User: How can a binder hold a site that combines an exposed, greasy strand with helices bearing both charged and nonpolar side chains? The target is prebacteriocin from Loigolactobacillus rennini, and the binder is a 94-residue minibinder.

Target: MAVMAKQAKAEQLMAQLSAAYSDSVVKRLPILRDYLLKAASGLNRSGDAALVASKLYQKLALYQSVHKQAMPPAIALLQQQLKKQALKYDATAIIATLFPFWL

Starting binder: DDDALVVLRIWLKFTVGGGLVYEIEITVRGLKKLALQVLDIVKVYFAELKRAKNEDEVRDILREFYSDLREVAREGGLSIFVRETVTEDEEALQ

This is the structural model for those sequences.
């Protein structure tokens, strides 16, 4: 049962990656193409759709932050799809503190 | 709020096959929005690092991680310092 559900999620994510990769605008954006290819490769290797989706989502967020341009519609759709699949992280093993700069 | 200036300190610790212990301390200073983006990036890479099977995978993951950190800091508004310490577990050396 768990193996079948994990395999179905991996197949769904692969189809979503393929749809985004096939877009003509995306094909002209080498960084985004590379992100999609690396995500597909990682998914083939691990089968872990939630982790792959989480990582790709963050890579796309970074791309958007750096390039300051509207994402192609195919990537915007992918971002929505990835957000639904992303992990909820347990941060208990990460120790982080945030405080105002001038303290 | 996105214009607030913050200091974010992050501590990661994990082990990899062969008894290597990695400790990574990250200090982020600058715009709160960018510092929180760093934290989001750290969470994903830490999950990947905990699943790494050997040191070669760890080095590949860390290379990509550090590259993404440089990209966050590229346009200014954020400075990032990283201290990486790798030690061997003495029991694993027997």
């Amino acid at each position: 049962m768990a193996v079948m559900a994990k395999q179905a999620k991996a197949e769904q994510l692969m189809a979503q990656l393929s749809a985004a990769y096939s877009d003509s605008v995306v094909k002209r954006l080498p960084i985004l193409r590379d992100y999609l290819l690396k995500a597909a490769s990682g998914l083939n290797r691990s089968g872990d759709a939630a982790l792959v989706a989480s990582k790709l989502y963050q890579k796309l967020a970074l791309y958007q932050s750096v390039h300051k341009q509207a994402m192609p519609p195919a990537i915007a759709l992918l971002q929505q799809q990835l957000k639904k699949q992303a992990l909820k992280y347990d941060a208990t093993a990460i120790i982080a503190t945030l405080f105002p700069f001038w303290l | 709020d996105d214009d607030a200036l913050v200091v974010l300190r992050i501590w990661l610790k994990f082990t990899v096959g062969g008894g290597l212990v990695y400790e990574i301390e990250i200090t982020v200073r600058g715009l709160k929005k960018l510092a929180l983006q760093v934290l989001d990036i750290v969470k994903v890479y830490f999950a990947e690092l905990k699943r790494a099977k050997n040191e070669d995978e760890v080095r590949d993951i860390l290379r990509e991680f550090y590259s993404d950190l440089r990209e966050v800091a590229r346009e200014g508004g954020l400075s990032i310092f990283v201290r990486e310490t790798v030690t061997e577990d003495e029991e694993a050396l027997q």

Model: It has to satisfy backbone hydrogen bonds, cover nonpolar surface and complement charges. The starting binder pairs its first strand with the target's Ile95 to Phe101, while its two helices form salt bridges with the target's Asp48, Lys55, Lys59 and Lys68. All structures and binding outcomes here are computed predictions, with no assay behind them.

User: What happens if the binder takes leucine 39 to tyrosine, lysine 43 to glutamate, tyrosine 45 to phenylalanine and glutamate 75 to glutamine?

Model: The variant comes out far behind the start in the prediction. Originally, Lys43 lies against the target's Tyr89, Tyr45 meets its Lys55, and Glu75 pairs with its Lys68. The variant has no reliable placement, so the damage cannot be traced to one edit.

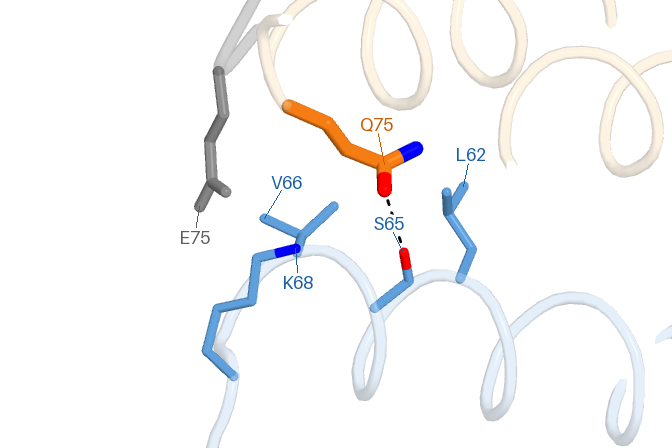
Glutamate 75 to glutamine, old side chain gray and new orange, with target Leu62, Ser65, Val66 and Lys68 in blue. Each close-up shows one of several predicted models, with close polar atoms joined by dashes; the text counts only contacts that most of the models share.

User: And valine 7 to tryptophan, arginine 9 to tyrosine, lysine 32 to methionine and valine 44 to glutamine?

Model: The modelled interaction gets much weaker, and the binder's position becomes uncertain. Val44 normally sits among the target's Ser54, Lys55, Gln58 and Tyr89. A longer, polar glutamine may fit poorly there, though the bulky new strand residues could also be responsible.

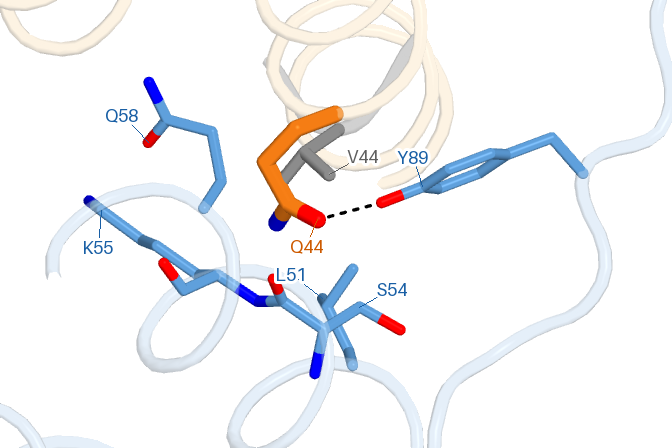
Valine 44 to glutamine, with target Ser54, Lys55, Gln58 and Tyr89.

User: What about leucine 34 to histidine alone?

Model: It is predicted to weaken binding. Neither residue at this first-helix position keeps steady contact with the target. The binder even gains contacts elsewhere, with target Leu98 and Val66, so the contacts don't explain the loss.

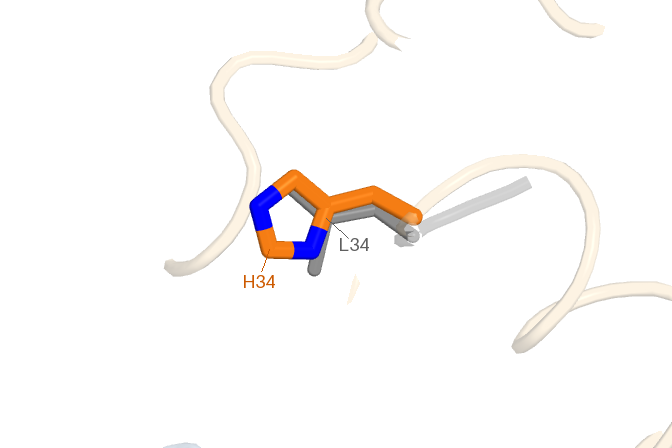
Leucine 34 to histidine, with no target residue near enough to draw.

User: Aspartate 40 to glutamine, phenylalanine 46 to glutamine, glutamate 48 to methionine and glutamate 75 to asparagine?

Model: This is expected to be a weaker binder than the start. Gln40 reaches the target's Gln58, but the salt bridges to its Lys55 and Lys68 from positions 48 and 75 vanish, and position 46 loses target Ala93. Those losses plausibly outweigh the new contacts.

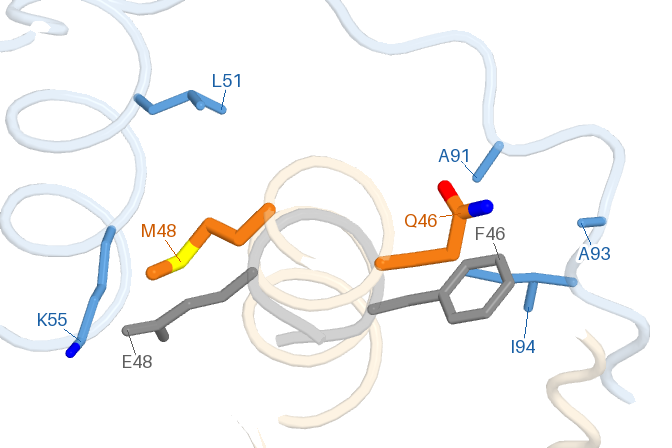
Phenylalanine 46 to glutamine and glutamate 48 to methionine, with target Leu51, Lys55, Ala93 and Ile94.

User: Valine 7 to lysine, leucine 31 to lysine, leucine 34 to histidine and phenylalanine 46 to tyrosine?

Model: The variant comes out ahead in the prediction and becomes the best design so far. Lys7 keeps the strand pairing with target Phe99 and trades contact with target Phe101 for a hydrogen bond to the backbone of target Leu103. Tyr46 preserves the ring's packing and bonds to the backbone of target Ala93. These bonds may account for the gain, since positions 31 and 34 make no steady contact, but no edit is isolated.

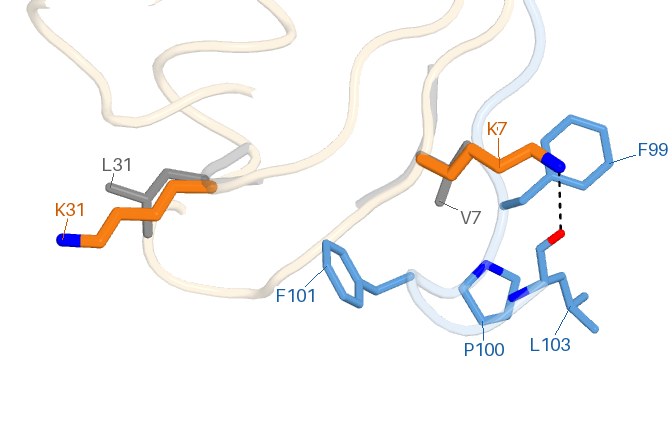
Valine 7 to lysine and leucine 31 to lysine, with target Phe99, Phe101 and Leu103.

User: From there, arginine 9 to isoleucine, tryptophan 11 to glutamine and aspartate 68 to glutamate?

Model: The modelled interaction gets stronger, and all three edits carry forward. Positions 9 and 11 keep their backbone bonds to target Thr97 and Ile95, although the tryptophan's packing goes, as does the binder's Tyr46 hydrogen bond. Isoleucine favors strands and may suit target Phe99 better. The longer Glu68 keeps the salt bridge to target Lys59 and now also rests against it.

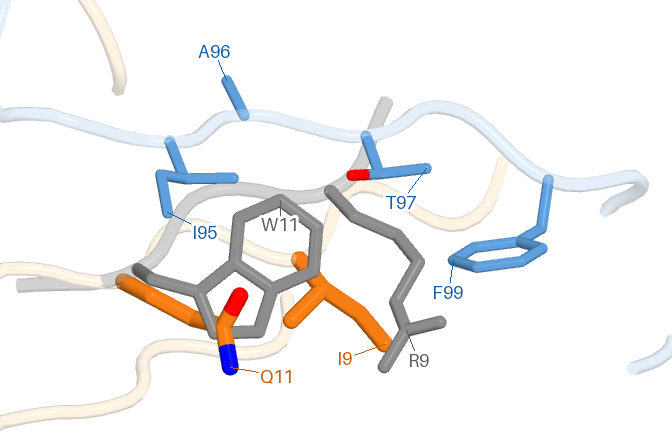
Arginine 9 to isoleucine and tryptophan 11 to glutamine, with target Ile95, Thr97 and Phe99.

User: Isoleucine 9 to threonine, isoleucine 10 to methionine, arginine 51 to glutamine and glutamate 68 to methionine?

Model: Together they are predicted to weaken binding greatly. The binder sits differently: position 9 leaves the target strand, and Met68 lies among target Ile31, Leu62, Tyr63 and Val66. Removing the salt bridges to target Asp48 and Lys59 may help release the original arrangement.

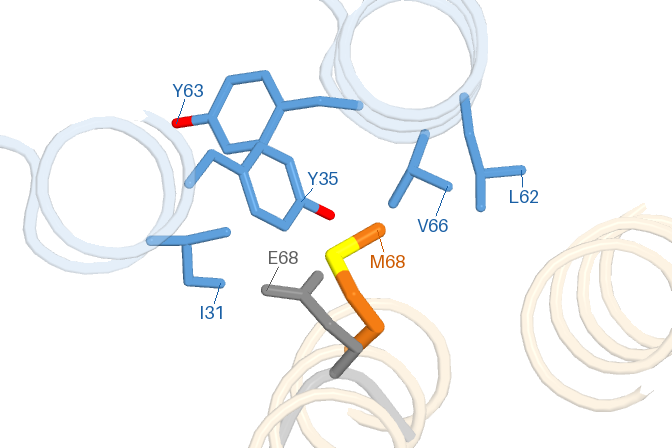
Glutamate 68 to methionine, the old binder overlaid on the new pose, with target Ile31, Leu62, Tyr63 and Val66.

User: What does arginine 51 to phenylalanine do by itself?

Model: It puts the variant far behind in the prediction. Arg51, on the first helix, pairs with target Asp48, whereas phenylalanine finds no lasting partner. As the only edit, it suggests that this charge pair matters considerably.

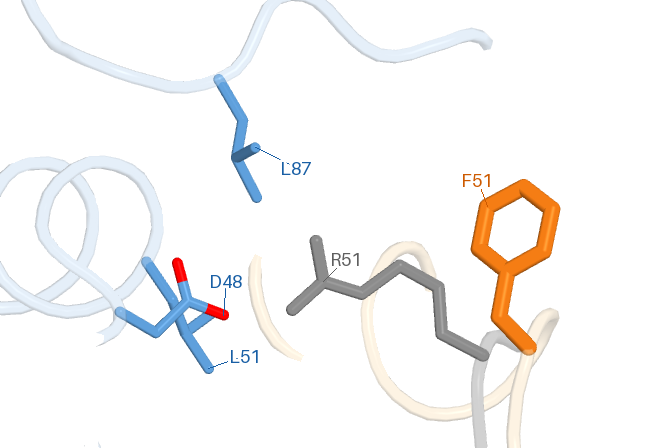
Arginine 51 to phenylalanine, with target Asp48, Leu51 and Leu87.

User: Valine 42 to histidine with glutamate 48 to aspartate?

Model: A much weaker binder is expected, with no dependable bound structure. Glu48 touches target Leu51 and pairs with target Lys55, and aspartate may be too short to do the same. Alternatively, histidine could disturb the helix at a position that only grazes the target.

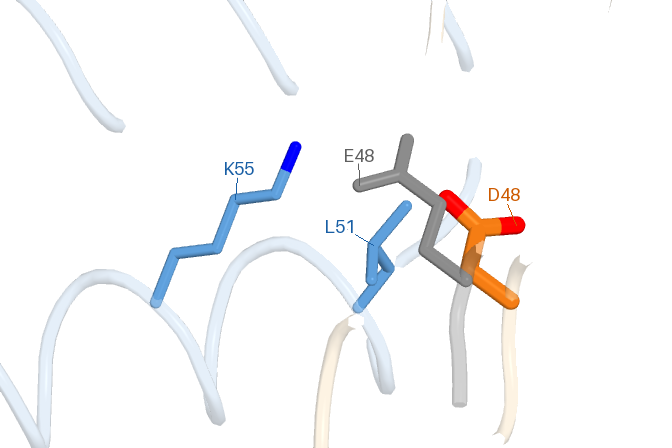
Glutamate 48 to aspartate, with target Leu51 and Lys55.

User: And glutamate 75 to leucine?

Model: This edit is predicted to strengthen binding and is kept. In the best design so far, Glu75 on the second helix only skims a largely nonpolar patch. Leucine settles against target Leu62, probably suiting that surface better than a charge does. The binder's Gln37 also gains a hydrogen bond to target Ser65.

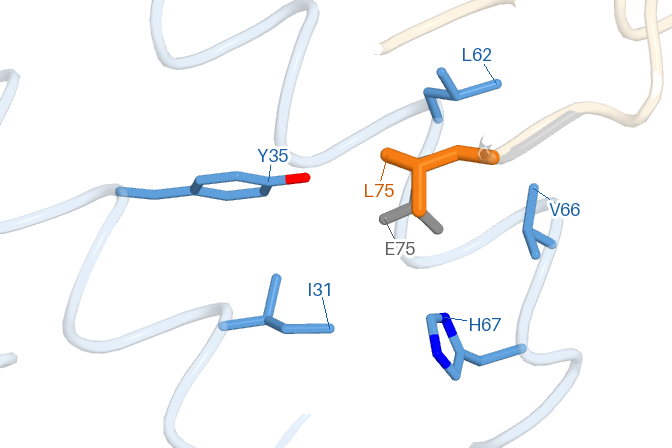
Glutamate 75 to leucine, with target Ile31, Tyr35, Leu62 and Val66.

User: Isoleucine 10 to leucine and glutamate 48 to glycine?

Model: The modelled interaction gets far weaker. Leu10 gains contact with target Ala96, but Gly48 cannot form the salt bridge to target Lys55. Glycine also tends to destabilize helices, making it the likelier cause, though the edits are not separated.

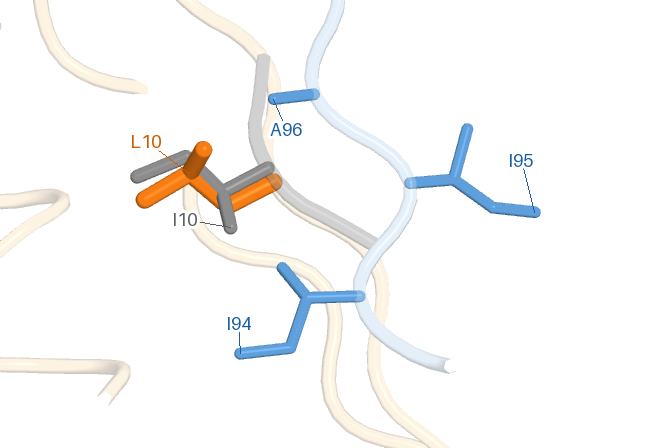
Isoleucine 10 to leucine, with target Ile94, Ile95 and Ala96.

User: Leucine 5 to isoleucine, glutamine 11 to alanine, valine 44 to tryptophan and glutamate 64 to glutamine?

Model: This variant falls far behind in the prediction and cannot be placed with confidence. Tryptophan may overfill the space Val44 occupies beside target Ser54 and Lys55, and Gln64 lacks the charge that pairs with the same lysine.

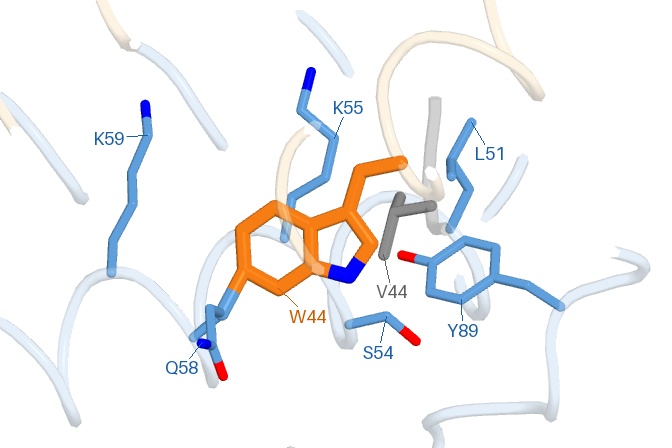
Valine 44 to tryptophan, with target Ser54, Lys55, Gln58 and Tyr89.

User: Lysine 7 to tryptophan, isoleucine 9 to histidine, glutamine 11 to tryptophan and glutamate 68 to tyrosine?

Model: Binding is predicted to weaken sharply. The strand's backbone pairing survives, but position 7 loses target Leu103, position 9 loses target Phe99, and position 68 loses its salt bridge to target Lys59. Backbone pairing alone appears insufficient.

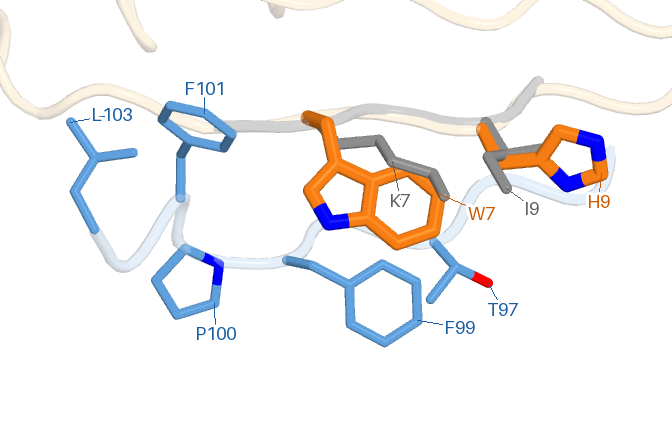
Lysine 7 to tryptophan and isoleucine 9 to histidine, with target Thr97, Phe99 and Leu103.

User: Glutamine 37 to alanine and aspartate 40 to glutamate?

Model: The pair comes out ahead in the prediction and joins the best design so far. Ala37 gives up hydrogen bonds to target Ala61 and Ser65 but still touches target Leu62, while Glu40 lies against target Gln58, which aspartate hardly reaches. The binder's His34 and Ile41 gain contacts with target Val66 and Leu62, so the first helix may be seated more snugly.

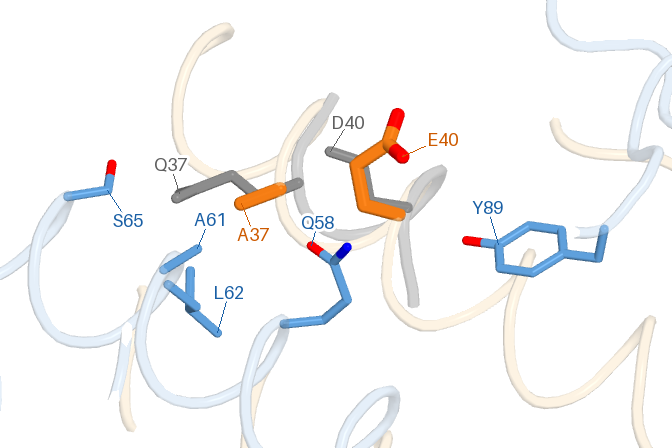
Glutamine 37 to alanine and aspartate 40 to glutamate, with target Gln58, Ala61, Leu62 and Ser65.

User: Then glutamate 40 to asparagine?

Model: Predicted binding is essentially unchanged, so Glu40 stays. Asparagine also meets target Gln58, suggesting that this contact needs no negative charge.

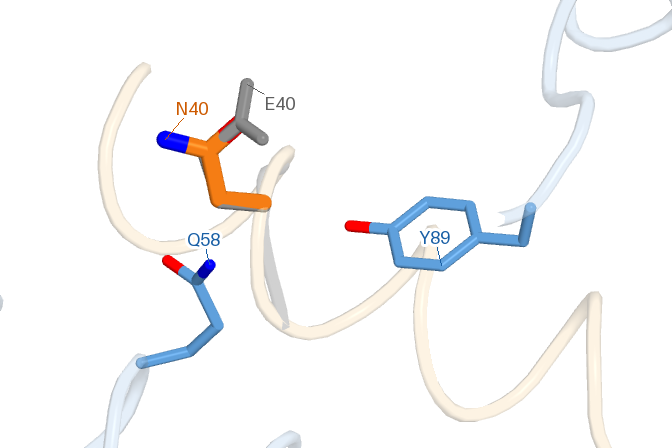
Glutamate 40 to asparagine, with target Gln58 and Tyr89.

User: Leucine 5 to arginine, isoleucine 10 to arginine and lysine 32 to arginine?

Model: The modelled interaction gets weaker. Arg5 only brushes target Phe101, where leucine sits firmly, and the binder's Val6 and Lys7 lose target Leu98 and Leu103. The added charges may be a poor match for this greasy stretch.

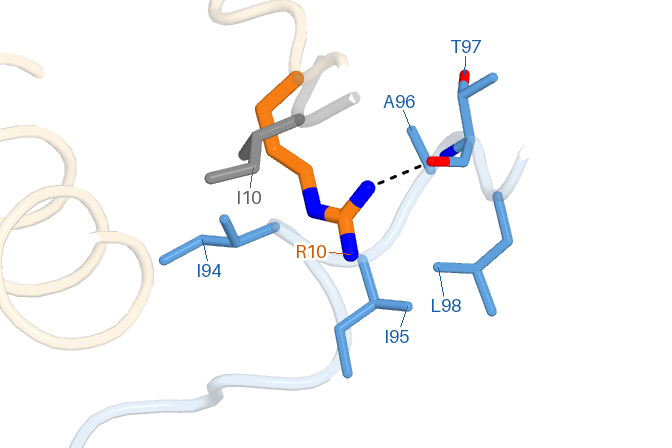
Isoleucine 10 to arginine, with target Ile94, Ala96 and Leu98.

User: And leucine 75 to isoleucine?

Model: It comes out about level in the prediction, and Leu75 stays. Leucine by now touches target Leu62, Tyr63 and Val66, whereas isoleucine meets target Tyr35. The patch seems to accept either nonpolar shape.

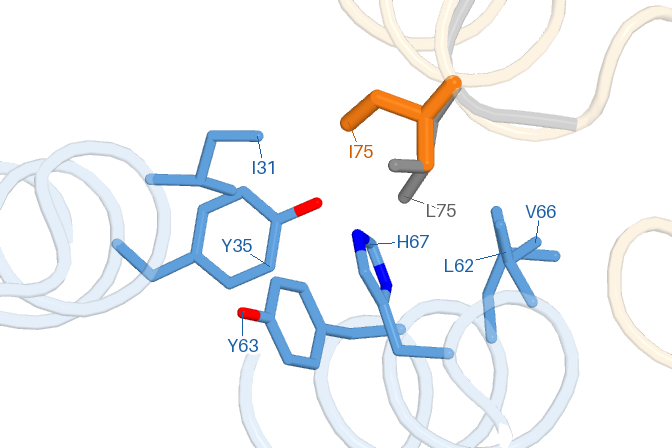
Leucine 75 to isoleucine, with target Tyr35, Leu62, Tyr63 and Val66.

User: Which design is best overall?

Model: The one carrying Lys7, Ile9, Gln11, Lys31, His34, Ala37, Glu40, Tyr46, Glu68 and Leu75. It is expected to be a far stronger binder than the start, and its interface is modelled with confidence.

Its sequence: DDDALVKLIIQLKFTVGGGLVYEIEITVRGKKKHALAVLEIVKVYYAELKRAKNEDEVRDILREFYSELREVARLGGLSIFVRETVTEDEEALQ

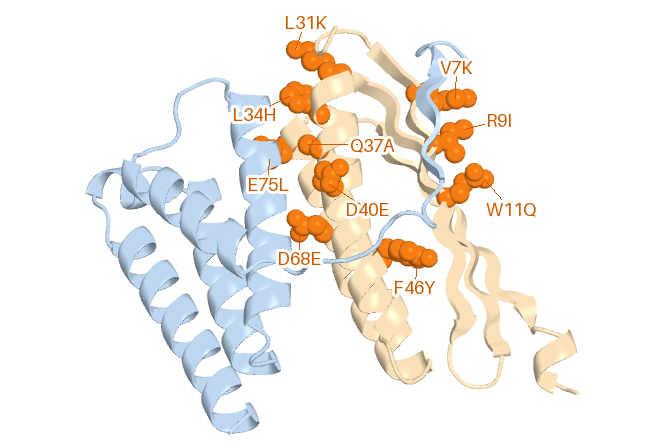
The final complex, target pale blue and binder pale orange, with side chains that differ from the start as orange spheres.

User: So what does this target want from a binder?

Model: The predictions favor a strand paired with target Ile95, Thr97 and Phe99, with nonpolar side chains at binder positions 5, 6, 8 and 9 and a lysine at 7 reaching target Leu103.

On the binder's helices, they favor Arg51 opposite target Asp48, glutamates at 48 and 64 opposite target Lys55, and Glu68 opposite target Lys59. Packing comes from compact residues at 37 and 44, an aromatic ring at 46, and leucine or isoleucine at 75, while 40 accepts glutamate or asparagine.

They disfavor removing those salt bridges, enlarging Val44, or loading the strand with aromatics or arginines. The preferences at 40, 51 and 75 have single edits behind them; the rest are inferred from contacts and grouped edits.